# Antibody side-chain swaps against a putative Se/S carrier protein-like domain

The surface covered by this antibody Fv centres on a helix bearing histidines, lysines, a glutamate and aliphatic side chains, and extends onto neighbouring strands and the end of a second helix. It belongs to a putative Se/S carrier protein-like domain-containing protein from Bacteroidota, possibly represented here by a single domain.

Target sequence: MSTYIFTFESIHHVLKAEKILLSHSISFEIIPTPQDLSTNCGMVIRFSEVDTGQIKKILKEAGLNFEVFKRQQ

Starting Fv: VH: EVKLEESGGGLVQPGGSMKLSCATSGFNVEKYAIDWVRQSPEKGLEWVAEIINRLGVQATYYAESVKGRFTISRDDSKRRVYLQMNTLRAEDTGIYYCTGLDLSDFPFTYWGQGTLVTVSA VL: DVVMTQTPLSLPVSLGNQASISCRSSQSLLDLDGDTYFHWYLQKPGQSPKLLIYKVSNRFSGVPDRFSGSGSGTDFTLKISRVEAEDLGVYFCSQGLTFSDTFGSGTKLEIK

Computed backbone of the complex, before any changes:
Amino acid sequence: MSTYIFTFESIHHVLKAEKILLSHSISFEIIPTPQDLSTNCGMVIRFSEVDTGQIKKILKEAGLNFEVFKRQQ
Amino acid sequence: EVKLEESGGGLVQPGGSMKLSCATSGFNVEKYAIDWVRQSPEKGLEWVAEIINRLGVQATYYAESVKGRFTISRDDSKRRVYLQMNTLRAEDTGIYYCTGLDLSDFPFTYWGQGTLVTVSA
Amino acid sequence: DVVMTQTPLSLPVSLGNQASISCRSSQSLLDLDGDTYFHWYLQKPGQSPKLLIYKVSNRFSGVPDRFSGSGSGTDFTLKISRVEAEDLGVYFCSQGLTFSDTFGSGTKLEIK
Repeated sequence: MSTYIFTFESIHHVLKAEKILLSHSISFEIIPTPQDLSTNCGMVIRFSEVDTGQIKKILKEAGLNFEVFKRQQ
Repeated sequence: EVKLEESGGGLVQPGGSMKLSCATSGFNVEKYAIDWVRQSPEKGLEWVAEIINRLGVQATYYAESVKGRFTISRDDSKRRVYLQMNTLRAEDTGIYYCTGLDLSDFPFTYWGQGTLVTVSA
Repeated sequence: DVVMTQTPLSLPVSLGNQASISCRSSQSLLDLDGDTYFHWYLQKPGQSPKLLIYKVSNRFSGVPDRFSGSGSGTDFTLKISRVEAEDLGVYFCSQGLTFSDTFGSGTKLEIK
């Protein structure tokens, strides 16, 4: 089972991403940044068992910069 | 009712330090960030710093012109936000407003009355 | 940074006449959800700025309906259908799309 963590430049960008994901009815979780990652804002967005291609496209078209980390459970 | 009230401005020499205070009341920290915005004749309105408290996480952000010199902080028990300004320069002169930034649509919804900071030799 | 360019810088107007203020952004302010993060503020003489219109066309609470905002992408307009004395002051546009919020230089609305 794969999970994906998207990291952003700031809490502003996380909140903007949240709004966009909600408008597309995409399931996600906002969590504190895992200890093995370093981010500028302390929050990340987690997705479980999804095709991230659509999500990346949606967020890029909104002008958001992000990095993606894959995790196995 | 939301209320924002700044204090702590005055005259200071270049290289000096000053701490501004913003008293907050009626304020939902999950819905609004607190931002400092300054106004000068030369540069108009200029965003300075922001503190956000959301989902148990606190974050601070700074304009490039003040990064490393200014520190924004919050004391929730006193319902105050502070702006510590160090290594002040003449270009930091202006009226400093404490503002409430709406975290849904990002306008500055609430503004205090402002406090004047004058940096002059 | 997103540059916000206002025109005119000074706008003399007779009471009762229409006023129109323009603002242009250096990049599109349209978000994926269809919202445009563009706002107008009014600073009356001796006062702090106050929110007037958010997201292009939404009047903030207590703002009279003679104020209307329009525009899209990079070009925005504020109109006042019949100027009253209480409308005098400096109007600022701003963008809220990026975390480095930026403002226009202001348009001073004054009696001709």

HC and LC mark heavy- and light-chain residues, unprefixed residues belong to the target, and numbering runs sequentially along each chain. All structures and binding outcomes come from computational prediction, not experiment. Each round modifies the incumbent, the best design so far, and is compared with it.

## Round 1: HC L103R

With HC L103R in CDR-H3, predicted affinity is lower. The leucine rests against L15 on the central helix, whereas the arginine variant cannot be placed reliably. A long, charged side chain is probably a poor partner for this nonpolar spot.

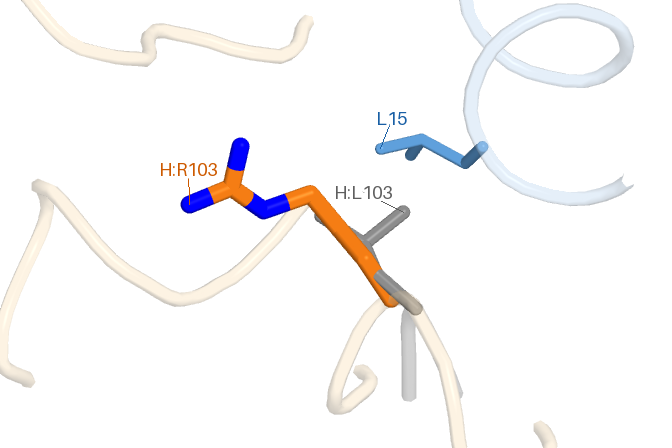
HC L103R overlaid on the incumbent's pose beside L15, with the old side chain gray, the new one orange and target residues blue. Here and below, any dashes link polar atoms that lie close in one sampled model; the text counts only contacts that most of the models share.

## Round 2: HC I52L

The CDR-H2 swap HC I52L is predicted to bind more weakly. Isoleucine packs against I11, and its replacement leaves the binding mode uncertain. Since leucine is equally large and similarly hydrophobic, the position of the branch may matter.

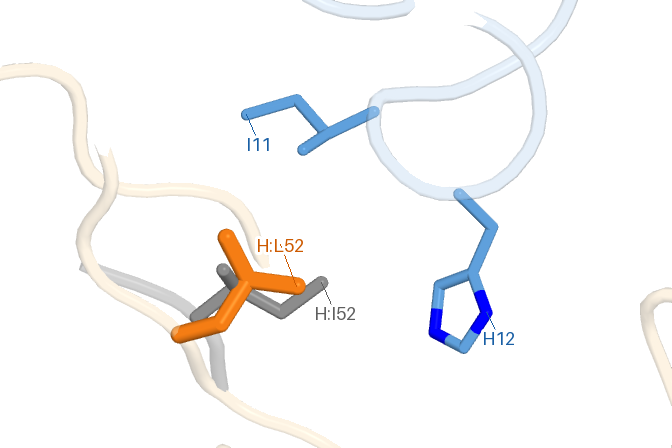
HC I52L superimposed on the incumbent's pose, with I11 and H12.

## Round 3: HC I52W

Under HC I52W, the modelled interface deteriorates. No dependable arrangement emerges to replace the isoleucine's contact with I11. Together with the leucine result, this suggests that the site needs a particular compact shape, which extra hydrophobic bulk cannot supply.

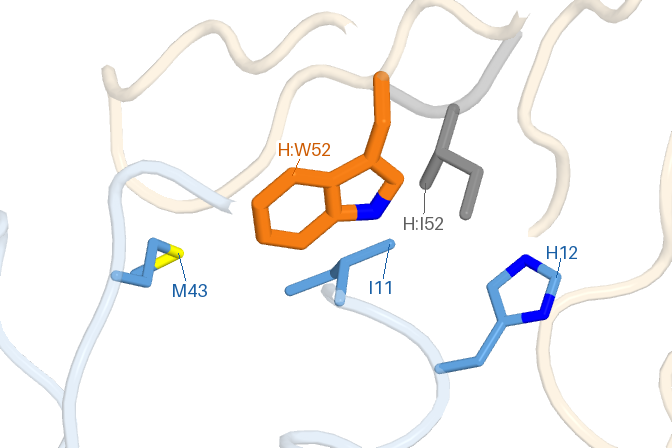
HC I52W with I11, H12 and M43.

## Round 4: LC L32F

LC L32F, in CDR-L1, leaves predicted binding essentially unchanged. Leucine touches A62, while phenylalanine meets H13, K16, G63 and L64 in a shifted pose. HC I52, HC V57 and HC A59 gain packing on M43, I31 and G42, respectively.

However, HC A59 leaves I11, and hydrogen bonds from HC E50 to H12 and HC Y61 to the I11 backbone disappear. Gains and losses seem to cancel, and the incumbent stays.

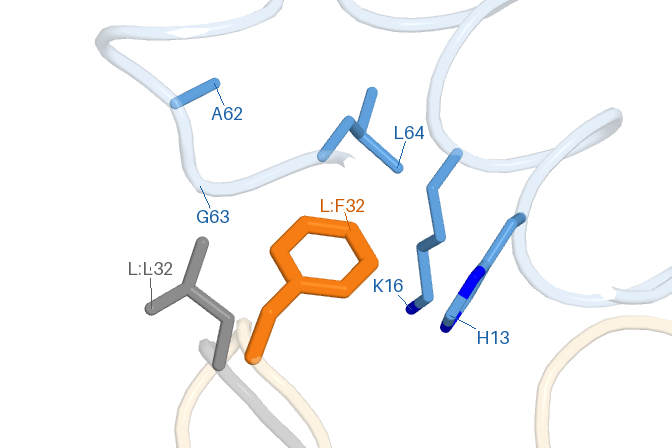
LC L32F with H13, K16, A62, G63 and L64, the old binder overlaid on the new pose.

## Round 5: LC Y37L

Predicted binding is reduced by LC Y37L. This CDR-L1 tyrosine only grazes K19, and the leucine variant has no trustworthy pose. So slight a contact hardly explains the loss, although the ring might support the surrounding loops.

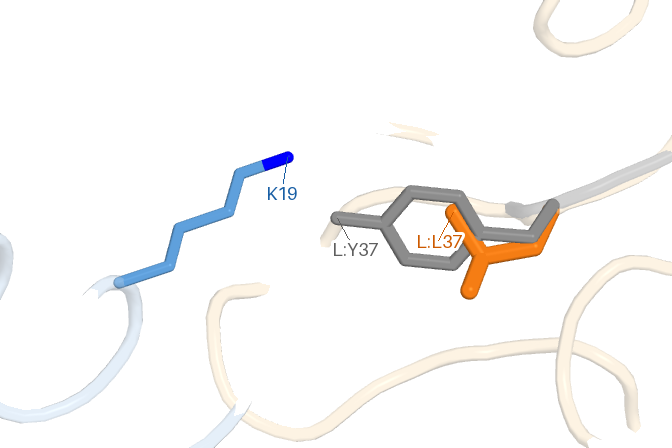
LC Y37L near K19, overlaid on the incumbent's pose.

## Round 6: HC L103H

The HC L103H variant is predicted to bind more weakly. Leucine's packing on L15 gives way to an unresolved binding mode. Histidine is flatter and more polar, so, like arginine, it may match the aliphatic surface poorly.

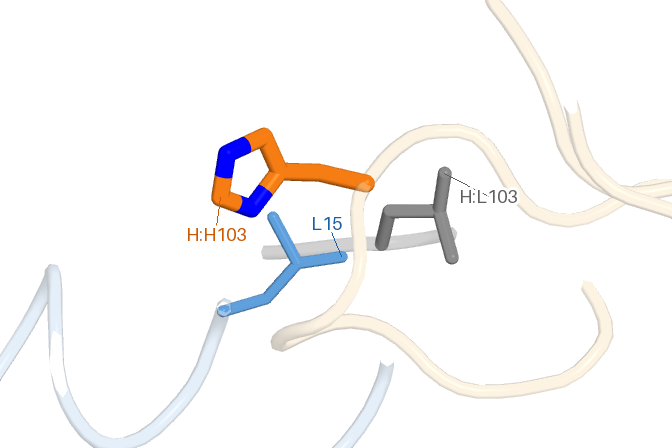
HC L103H and L15, shown in the incumbent's pose.

## Round 7: LC L32R

Predicted affinity stays about level with LC L32R. Arginine exchanges the A62 contact for G63 and N65, and the pose moves. HC I52 gains M43, and HC V57 gains I30 and I31. As with phenylalanine, the HC E50 and HC Y61 hydrogen bonds and the HC A59 contact with I11 are lost. This apparently even trade is not adopted.

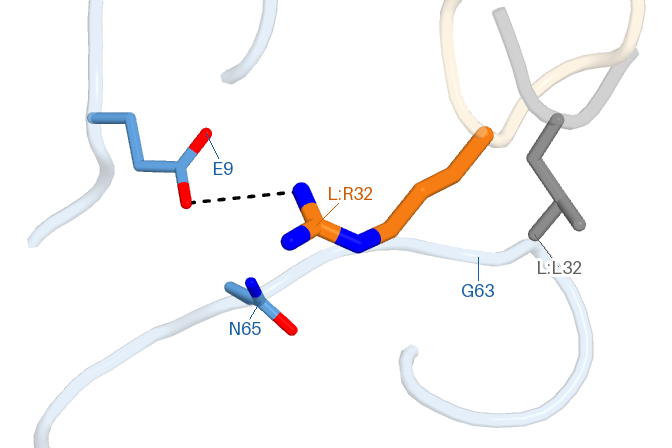
LC L32R with E9, G63 and N65, the old binder superimposed on the new pose.

## Round 8: HC R54G/A59N

The modelled interface deteriorates with the CDR-H2 pair HC R54G/A59N. In the incumbent, arginine packs on L15 and forms a salt bridge with E18, while alanine touches I11. The variant's placement is uncertain. Removing the charge pair or setting an amide against I11 could each be costly, but their effects cannot be separated.

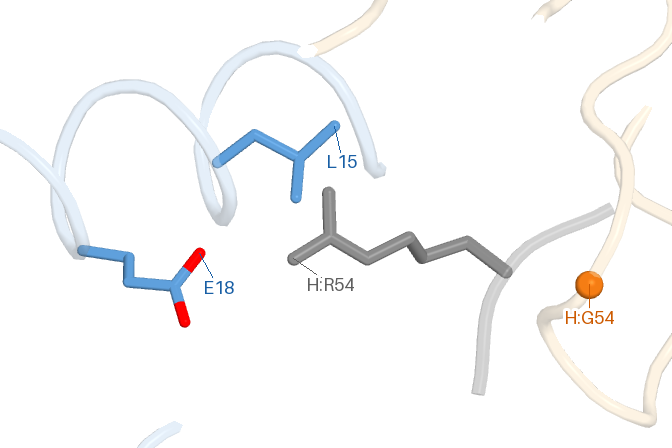
HC R54G overlaid on the incumbent's pose, with L15 and E18.

## Round 9: HC N53S

With HC N53S, predicted affinity is higher. Neither side chain at this CDR-H2 position keeps steady contact with the target. Elsewhere, LC D33 gains a salt bridge to K16, while the HC S104 backbone loses its hydrogen bond to K19. The benefit is presumably indirect, perhaps through loop conformation. This variant becomes the incumbent.

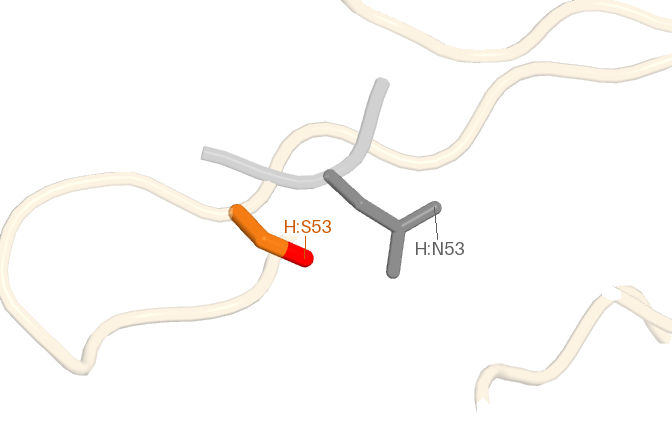
HC N53S, with no target residue near enough to be drawn.

## Round 10: HC F106D and LC D33G

Combining HC F106D with LC D33G reduces predicted binding. Both original residues lie against K16, the CDR-H3 phenylalanine by packing and the CDR-L1 aspartate also through its salt bridge. The variant yields no reliable complex. The new aspartate apparently fails to make up for what is removed, though neither swap can be blamed alone.

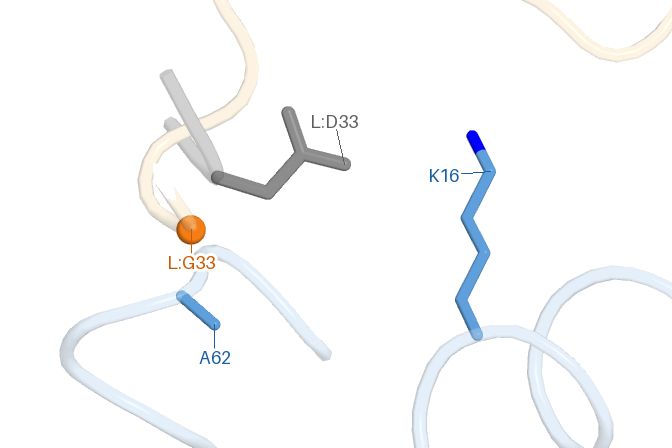
LC D33G with K16 and A62.

## Round 11: HC L103W

For HC L103W, predicted affinity is lower. The leucine's contact with L15 has no clear successor because the pose is uncertain. Arginine, histidine and tryptophan all fare worse here, suggesting a preference for a moderately sized aliphatic side chain.

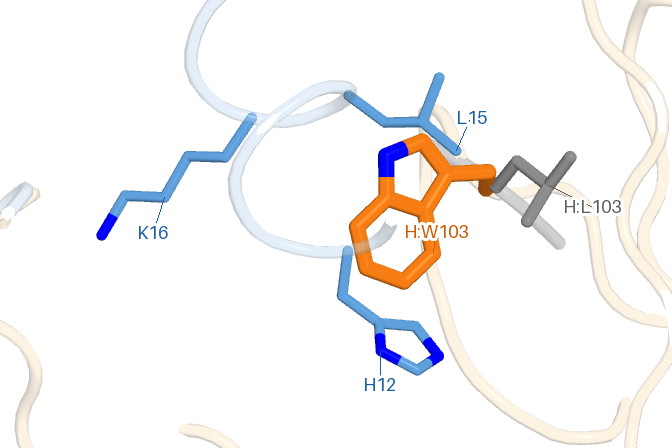
HC L103W with H12, L15 and K16.

## Round 12: LC D33W

LC D33W is predicted to bind more weakly. Aspartate both packs against K16 and pairs with its charge, while the tryptophan variant cannot be positioned with confidence. The lost carboxylate, the added bulk or both may be responsible.

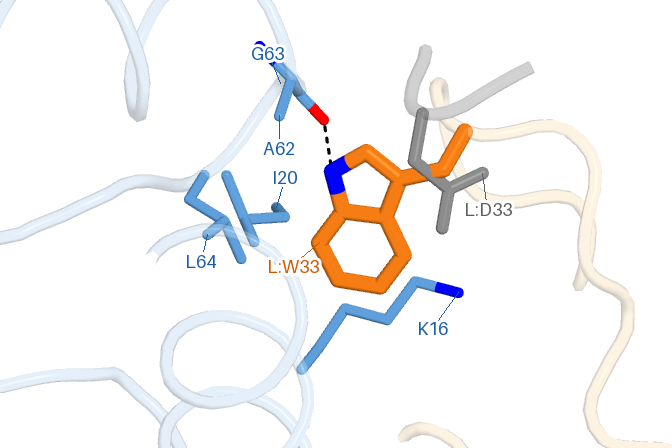
LC D33W with K16, I20, A62, G63 and L64.

## Round 13: HC E50Q

Predicted affinity is far lower with HC E50Q. This CDR-H2 glutamate hydrogen-bonds to H12, and the glutamine variant has no well-defined pose. An amide preserves the size but is neutral and a weaker acceptor, so the carboxylate itself probably matters.

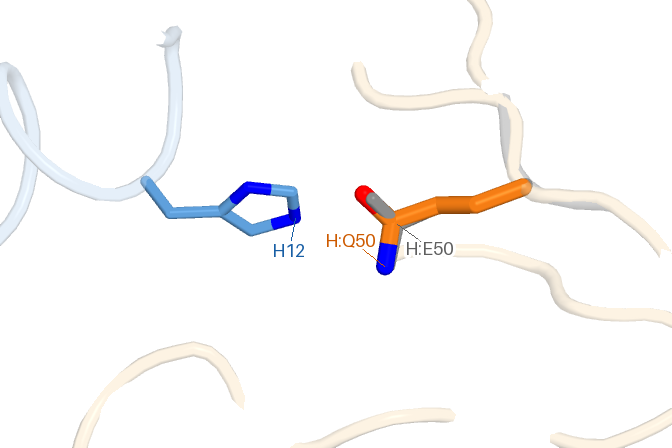
HC E50Q beside H12, overlaid on the incumbent's pose.

## Round 14: HC I52L and LC L32Y

When HC I52L accompanies LC L32Y, the modelled interface deteriorates sharply. The incumbent's isoleucine packs on I11 and H12, and its leucine on A62 and G63; the variant's contacts cannot be established. HC I52L was unfavorable alone on the starting design, but the tyrosine's share is unknown.

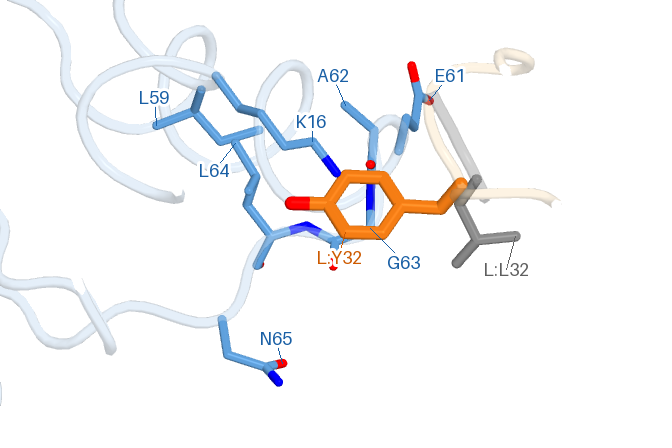
LC L32Y in the incumbent's pose, with K16, A62, G63 and neighbouring residues.

## Round 15: LC L32M

Predicted binding is reduced with LC L32M. Leucine sits against A62 and G63, whereas methionine leaves the pose in doubt. The contacts do not explain why this conservative swap costs more than phenylalanine or arginine did, although those were made on the starting design.

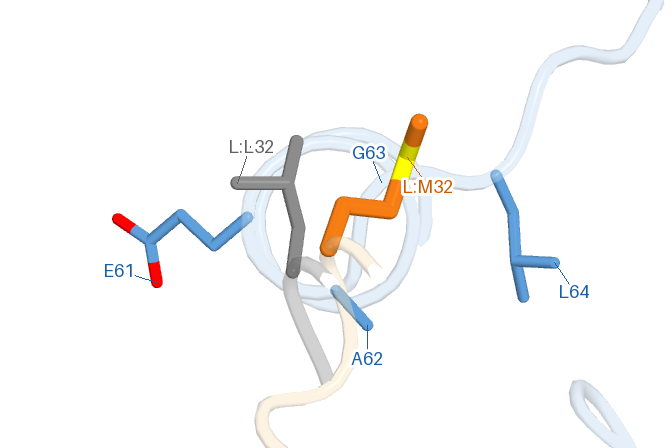
LC L32M overlaid on the incumbent's pose, with E61, A62, G63 and L64.

## Round 16: LC L97Q

The modelled interface improves with LC L97Q in CDR-L3. Neither leucine nor glutamine consistently touches the target, but the HC S104 backbone regains its hydrogen bond to K19. An indirect adjustment of the loops is plausible, and the swap is carried forward.

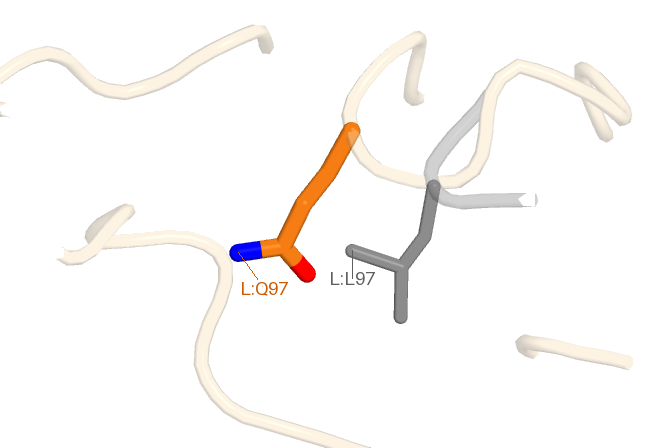
LC L97Q, too distant from the target for any of its residues to appear.

## Round 17: HC F106R and LC F99Y

The variant carrying HC F106R and LC F99Y is predicted to bind more tightly. At HC 106, phenylalanine's packing on K16 gives way to an arginine that only brushes H12. At LC 99 in CDR-L3, tyrosine retains H12 but drops the contacts with H13 and K16.

Meanwhile, K19 gains a salt bridge with LC D33, losing its salt bridge with HC D105 and its hydrogen bond to HC S104. This rearrangement does not clearly explain the gain, and neither swap can be credited alone. Both join the incumbent.

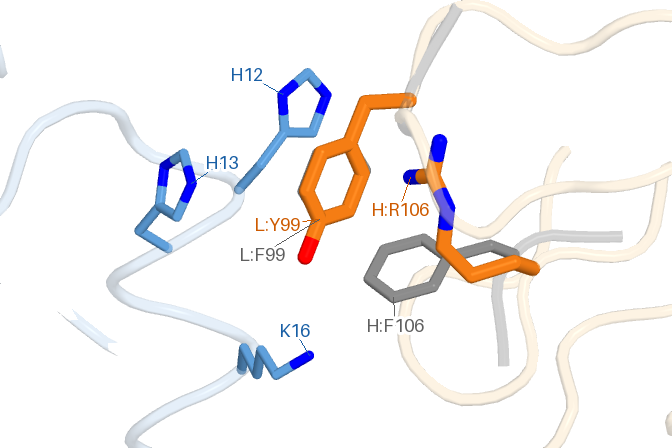
LC F99Y and HC F106R with H12, H13 and K16.

## Round 18: LC L32F/D35S

With LC L32F/D35S, predicted affinity is much lower. Phenylalanine keeps the leucine's contacts with A62 and G63, but serine scarcely reaches K19, where aspartate formed a salt bridge. LC D33 also loses its salt bridge to K16. Weaker charge pairing by CDR-L1 is the likeliest cause, though LC D35S is not tested alone.

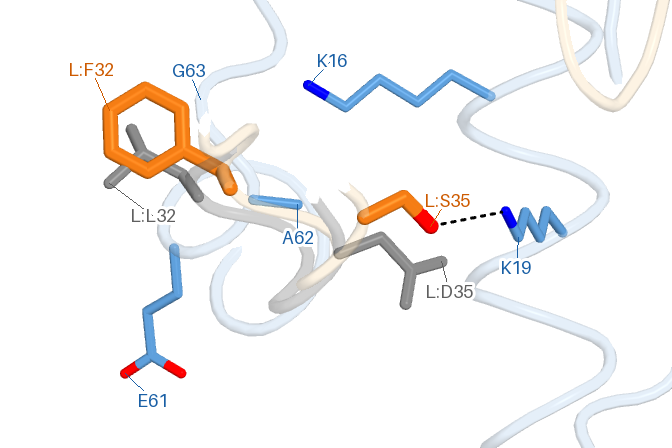
LC L32F/D35S with K16, K19, E61, A62 and G63.

## The resulting design and its interface

The best design is that of round 17, carrying HC N53S/F106R and LC L97Q/F99Y. Its predicted binding is far better than that of the starting Fv, and its interface is modelled with moderate confidence.

Final Fv: VH: EVKLEESGGGLVQPGGSMKLSCATSGFNVEKYAIDWVRQSPEKGLEWVAEIISRLGVQATYYAESVKGRFTISRDDSKRRVYLQMNTLRAEDTGIYYCTGLDLSDRPFTYWGQGTLVTVSA VL: DVVMTQTPLSLPVSLGNQASISCRSSQSLLDLDGDTYFHWYLQKPGQSPKLLIYKVSNRFSGVPDRFSGSGSGTDFTLKISRVEAEDLGVYFCSQGQTYSDTFGSGTKLEIK

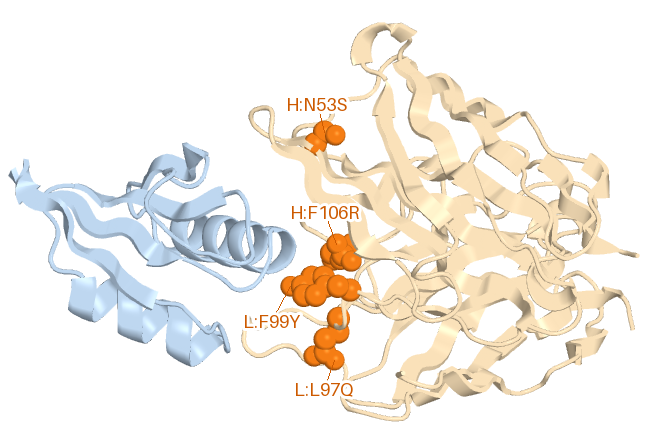
The final complex, with the target pale blue, the binder pale orange and side chains that differ from the start as orange spheres.

The predictions favor carboxylates facing the basic side of the central helix. LC D31 and LC D33 pair with K16, while LC D33 and LC D35 pair with K19, which also hydrogen-bonds to LC Y37. The like charge of LC K55 remains near K19, untested. H12 favors the carboxylate of HC E50, with LC Y99 and the framework residue HC Y61 packing alongside; the latter also hydrogen-bonds to the I11 backbone. Acidic E18 is met by HC R54.

The nonpolar patches appear to want closely fitting aliphatic partners: isoleucine at HC 52 against I11, and leucine at HC 103 against L15. HC A59 adds to the I11 contact, HC L55 and HC V57 cover the region around M43, and LC L32 rests on A62 and G63.

The models argue against neutralizing HC E50 or the CDR-L1 aspartates, replacing LC Y37 with leucine, reshaping HC I52, or putting bulky or polar groups at HC 103. They favor retaining these contacts while exploring positions that do not directly engage the target, as with serine at HC 53 and glutamine at LC 97.